Student: An arginine sits among the greasy side chains of this site, on the C-terminal domain of a painted turtle peptidase M1 leukotriene A4 hydrolase/aminopeptidase.

The target is: MTLSNACVALSQRWIKGKESDLCSFGSADLKDLSSHQLIEFLTLLLLEAPLPVSYVNRMQEVYNFNAVNNSEIRFRWLRLCIQAKWEEAIPWALKMATEQGLTYYRASIAF

The starting minibinder is: SEERERRRRIAAKHRKEIKSSKKGLKSISPKQQAYLKSLKKLLDVLENPDLSEEEFDFVYEIIAFILQ

Modelled complex:
Amino acid sequence: MTLSNACVALSQRWIKGKESDLCSFGSADLKDLSSHQLIEFLTLLLLEAPLPVSYVNRMQEVYNFNAVNNSEIRFRWLRLCIQAKWEEAIPWALKMATEQGLTYYRASIAF
Amino acid sequence: SEERERRRRIAAKHRKEIKSSKKGLKSISPKQQAYLKSLKKLLDVLENPDLSEEEFDFVYEIIAFILQ
């Protein structure tokens, strides 16, 4: 299985990339990645220091995680945005934190 | 449990910080003022004993960002 290898490689491109490398990212990066692989990708990013706002802005531009309805992906995406100090994400994060009630299901999300 | 008591102490500390900010309501940023109602809700969420560690951290991170 290549699940962790593709997720690790993509996460490292974001973590180690210079700002001048941001133009190299595109929607094709996610081709053939499952929801589990996207969760792992975001998890790996969350283990590192917060990304700059320009990086999460570019990530939204090319990957469109804002449109994803999977709660495990959305939870981790919004955490990444908040840690980056992206002010536009505050209303989105508030909606999730208050409208999801008091619980999240990490392992129970069907893909 | 001891984990729930620790979470309650952390939440109490943050409530104090918010109350101190509300005393000088006109001196807080427009961002903080616009989110005051939401901040109170988030503090109530932090006291929920059923939160996972990741959920607690998420809520705390939102509060910290707004209060910066």

How do they meet?

Tutor: Every structure and binding outcome here is computed, not measured. That arginine, target R79, pairs with binder E61. Binder helix 3 lays F58, I62, F65 and I66 across target F75, L78, I82, I90 and A93, while helix 2 covers target L94.

Student: Mutations are always in the binder, so take E61→D. The glutamate also hydrogen-bonds to target Q83.

Tutor: It is computed to be neutral, so the start remains the current lead. The shorter aspartate loses both polar links and only grazes target I82 and Q83, suggesting those links are dispensable.

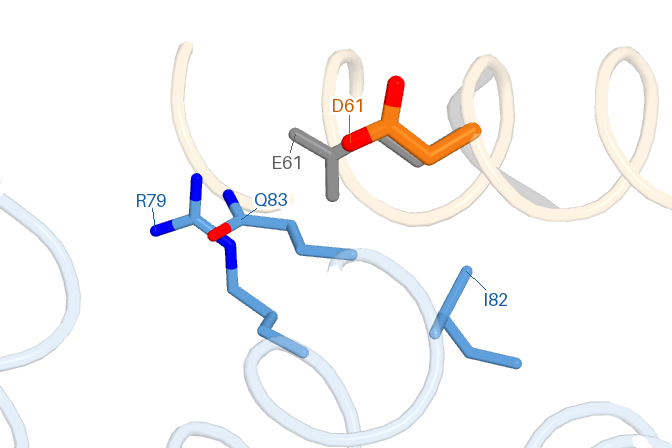
E61→D near target R79, I82 and Q83, with the old side chain gray, the new one orange and target residues blue. Here and below, any dashes link polar atoms that lie close in one sampled model; a bond that most other predictions lack is treated as absent in the text.

Student: What about I66→Y, where isoleucine rests against target I90?

Tutor: That mutant underperforms in silico. Tyrosine still meets I90, but binder K31 loses its salt bridge to target E87, and binder Y35 leaves target I90 and L94. The bulky ring may displace helix 2.

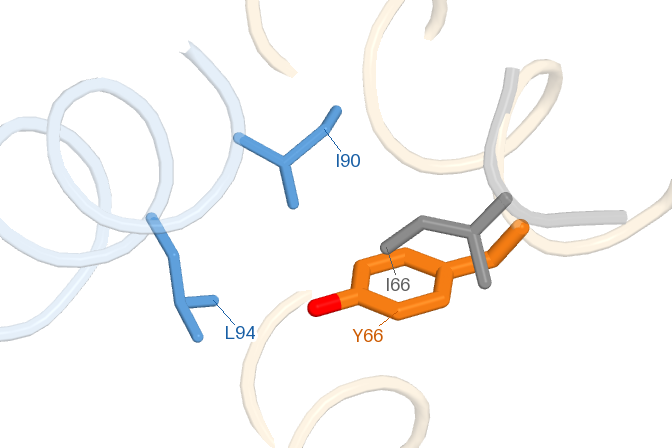
I66→Y beside target I90 and L94.

Student: And I28→L, in a loop with no lasting hold on the target?

Tutor: It outperforms the start in silico and becomes the current lead. Leucine makes no lasting contact either, so the interface doesn't explain the gain.

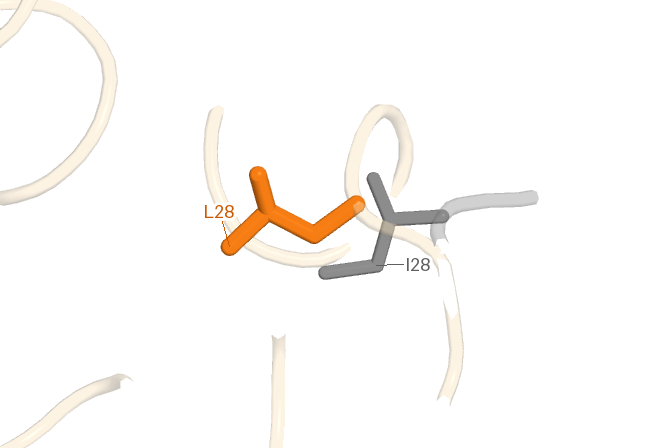
I28→L, with no target residue close enough to draw.

Student: Consider E55→F/F65→L/L67→E in helix 3. E55 now meets target L102 and hydrogen-bonds to T103, F65 spans target I82, K85, W86, E87 and I90, and L67 has no regular partner.

Tutor: Together they are computed to be strongly unfavorable. F55 lies against target F75, A97, Q100 and G101, L65 gives up W86 and E87, and E67 stays unengaged. Helix 2 also loses contacts with target E87, L94 and T98. No single mutation can be blamed.

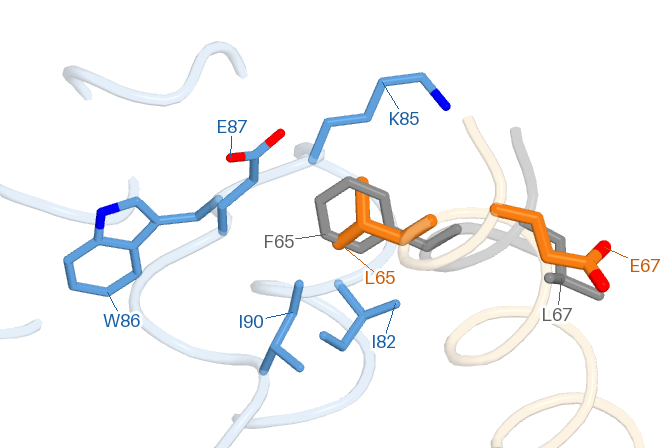
F65→L/L67→E with target I82, K85, W86, E87 and I90.

Student: How does K23→E/L36→K/S38→D fare? These lie in helices 1 and 2, and only S38 touches the target, at L94.

Tutor: The combination is computed to be favorable and joins I28→L in the current lead. D38 still meets L94, and the other two remain off the interface. Altered charges might suit the binder's own helices, but the contacts reveal neither the cause nor which mutation matters.

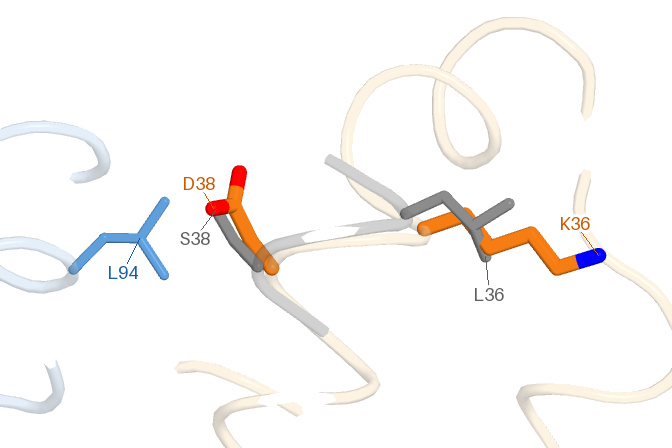
S38→D/L36→K with target L94.

Student: Suppose the isoleucine against target I90 changes by I66→M.

Tutor: In silico, this underperforms by a wide margin. Methionine reaches target I90 and L94, and binder E55 picks up target R106, but binder Y35 loses L94, as it does with tyrosine at 66. Longer side chains here seem to intrude on Y35.

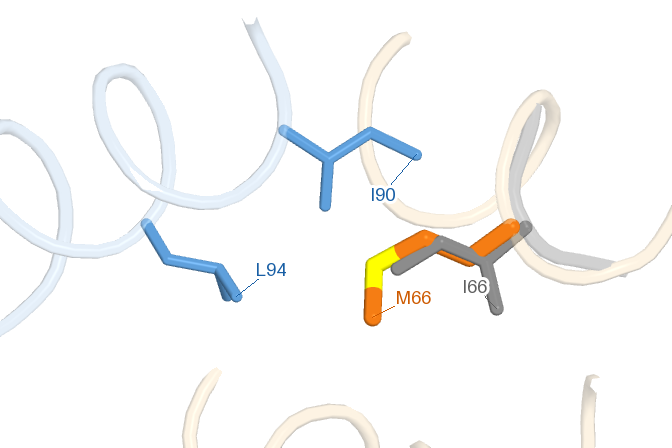
I66→M beside target I90 and L94.

Student: What of D50→E? That loop aspartate just brushes target Y104.

Tutor: The prediction is essentially unchanged. Glutamate keeps the charge but finds no stable partner, so the faint contact probably contributes little.

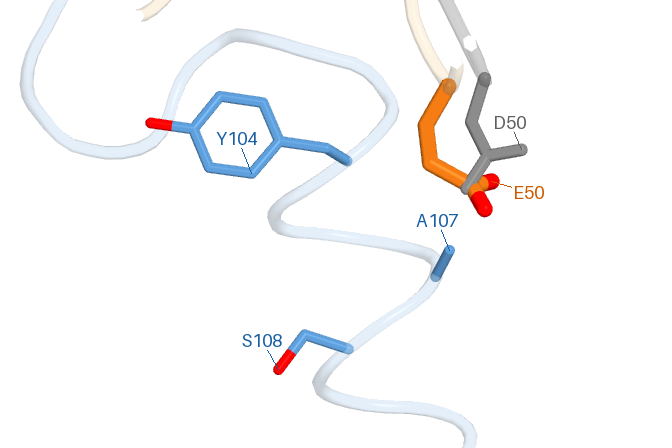
D50→E near target Y104, A107 and S108.

Student: And its neighbor, L51→P? The leucine lightly touches target L102 and Y104.

Tutor: The computed effect is severely unfavorable. The mutant cannot be placed reliably on the target, so its contacts are unknown. Proline restricts the backbone and might distort the loop leading into helix 3.

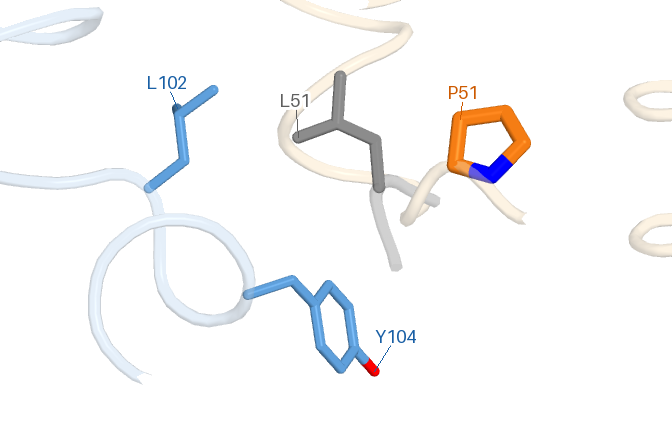
L51→P laid onto the earlier design's pose, near target L102 and Y104.

Student: Take F58→V/I62→W/F65→Y. F58 contacts target F75, L78, R79, A93 and M96, I62 meets I82 and A93, and F65 covers the patch around W86.

Tutor: This mutant heavily underperforms in silico. V58 keeps only F75 and R79, while W62 spreads into much of the phenylalanine's former territory. Y65 loses W86 and E87. Binder D57 and E61 lose their salt bridges to R79, though binder E54 gains one. Rearranging the hydrophobic center probably spoils the fit, but the three effects can't be separated.

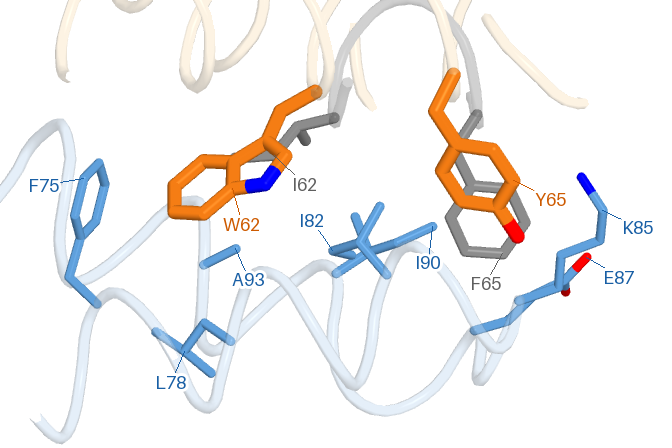
I62→W/F65→Y with target F75, L78, I82, K85, E87, I90 and A93.

Student: What about K40→E/E61→D/F65→L? K40, in helix 2, has no target partner, E61 links to R79 and Q83, and F65 lies over the W86 patch.

Tutor: It comes out level with the current lead in silico. E40 stays unengaged, D61 drops the polar links, and L65 retains target K85, E87 and I90. Binder F58 gains target A97 and I62 gains L94, perhaps compensating. Leucine at 65 is therefore tolerable, at least in this company.

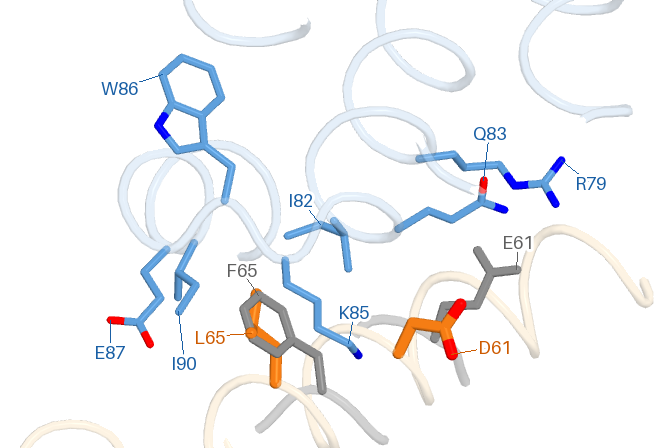
F65→L/E61→D with target R79, I82, Q83, K85, W86, E87 and I90.

Student: And D50→F, replacing the aspartate that skims target Y104?

Tutor: That is computed to be neutral. The ring settles on nothing in the target. With acidic and aromatic replacements both tolerated, this position seems peripheral.

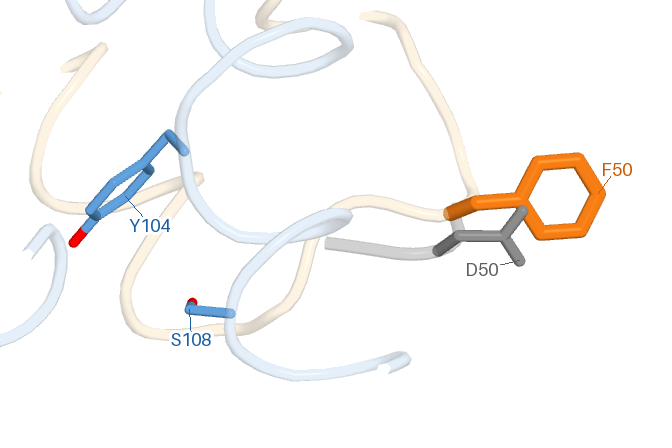
D50→F near target Y104 and S108.

Student: How about E55→S? The glutamate touches target L102 and hydrogen-bonds to the backbone of T103.

Tutor: The computed result hardly moves. Serine loses both interactions and just grazes target F75, while binder I62 gains L94. That hydrogen bond appears optional.

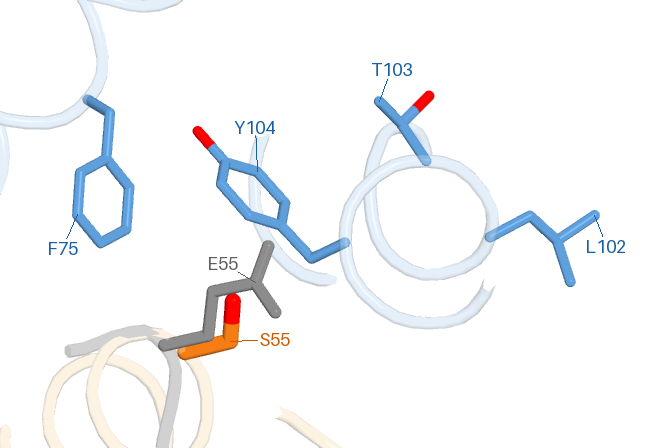
E55→S with target F75, L102, T103 and Y104.

Student: What does V45→I do, where helix 2 leans on target Y105?

Tutor: It matches the current lead in silico. Isoleucine meets target T98 instead, and binder E55 gains a hydrogen bond to the backbone of target Y104. One small contact apparently substitutes for another.

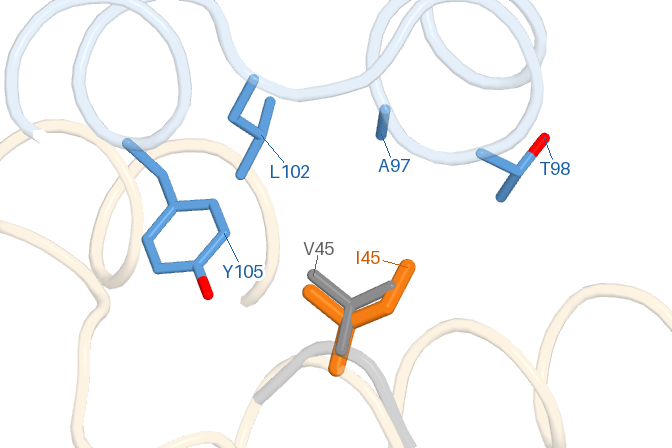
V45→I with target A97, T98, L102 and Y105.

Student: Now K31→E/Y35→L/V45→I, all in helix 2. K31 pairs with target E87, Y35 covers I90 and L94, and V45 touches Y105.

Tutor: These are computed to be very unfavorable. E31 and L35 both lose their hold, and I45 again meets T98. Since V45→I alone is neutral, suspicion falls on the other two. Glutamate may repel E87, and leucine may be too short to cover the hydrophobic patch.

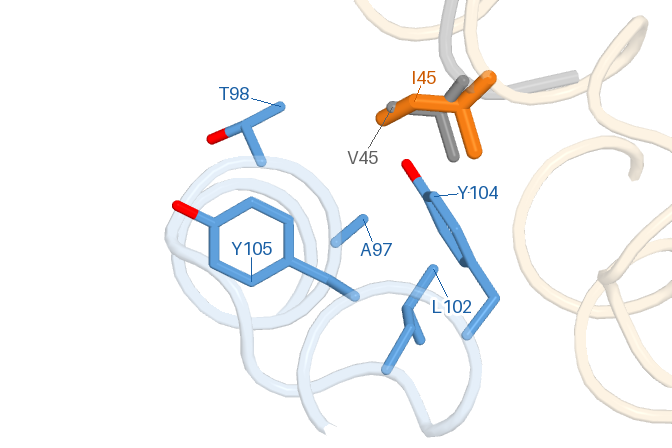
V45→I within the triple mutant, with target A97, T98, L102, Y104 and Y105.

Student: What if E61→K puts a positive charge where glutamate binds target R79 and Q83?

Tutor: Even that is computed to be neutral. Lysine only brushes target I82, and binder D57 loses its bridge to R79 too, while binder K41 gains target T98 and E54 touches R79. As with aspartate, pairing with the arginine looks unnecessary.

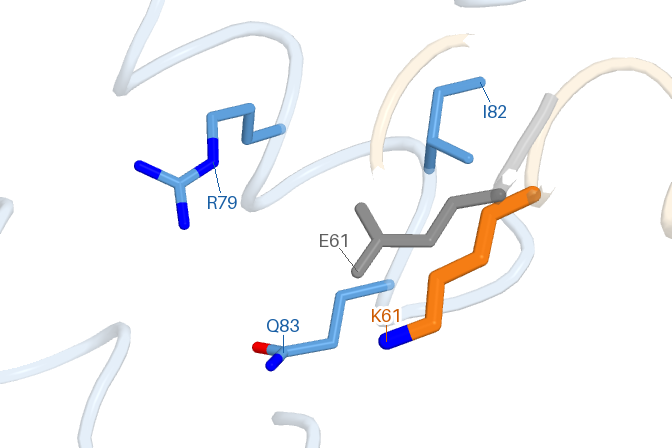
E61→K near target R79, I82 and Q83.

Student: And K31→T/Y35→L/E55→Y? The old residues meet target E87, the I90 and L94 pair, and L102 and T103, respectively.

Tutor: It underperforms the current lead in silico. T31 loses the salt bridge, L35 only skims I90 and L94, and Y55 lies against target F75, Q100 and Y104. Threonine is uncharged, so repulsion cannot explain this result. Weakened contacts at 31 and 35 fit both mutants that change them, although Y55 may contribute.

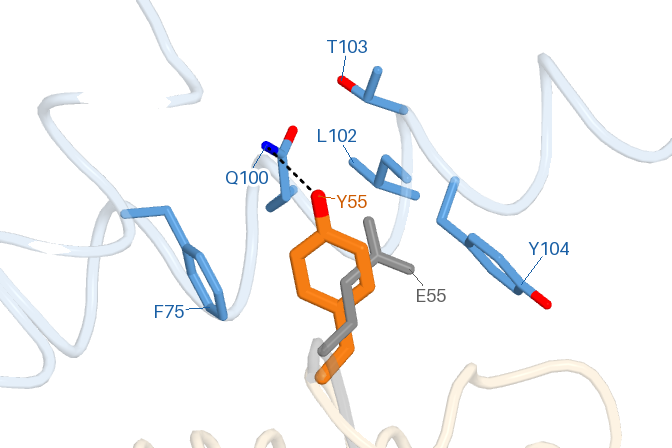
E55→Y with target F75, Q100, L102, T103 and Y104.

Student: Which design comes out best?

Tutor: The one carrying K23→E/I28→L/L36→K/S38→D, which far outperforms the start in silico and has a confidently predicted interface.

Its sequence is: SEERERRRRIAAKHRKEIKSSKEGLKSLSPKQQAYKKDLKKLLDVLENPDLSEEEFDFVYEIIAFILQ

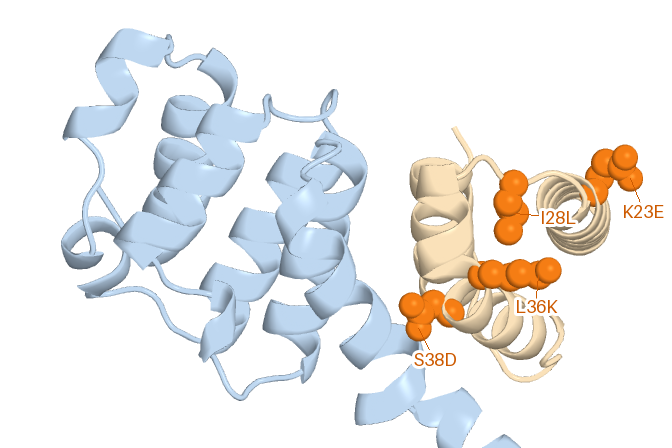
The final complex, with the target pale blue, the binder pale orange and side chains that differ from the start as orange spheres.

Student: So what does this target want from a binder?

Tutor: The predictions favor a hydrophobic face on helix 3. That means aromatic F58 against target F75, L78 and A93, aliphatic I62 against I82, and compact I66 against I90, with phenylalanine, or possibly leucine, at 65. On helix 2 they favor positive K31 opposite target E87 and aromatic Y35 over I90 and L94. Of these positions, only 66 is changed in isolation, so its evidence is the clearest.

Binder positions 45, 50, 55 and 61 tolerate the single mutations tried, and the computed gains come from positions with little or no target contact. The predictions argue against longer side chains at 66, proline at 51, reshuffling the sizes of the central hydrophobic residues, and giving up K31 and Y35 together.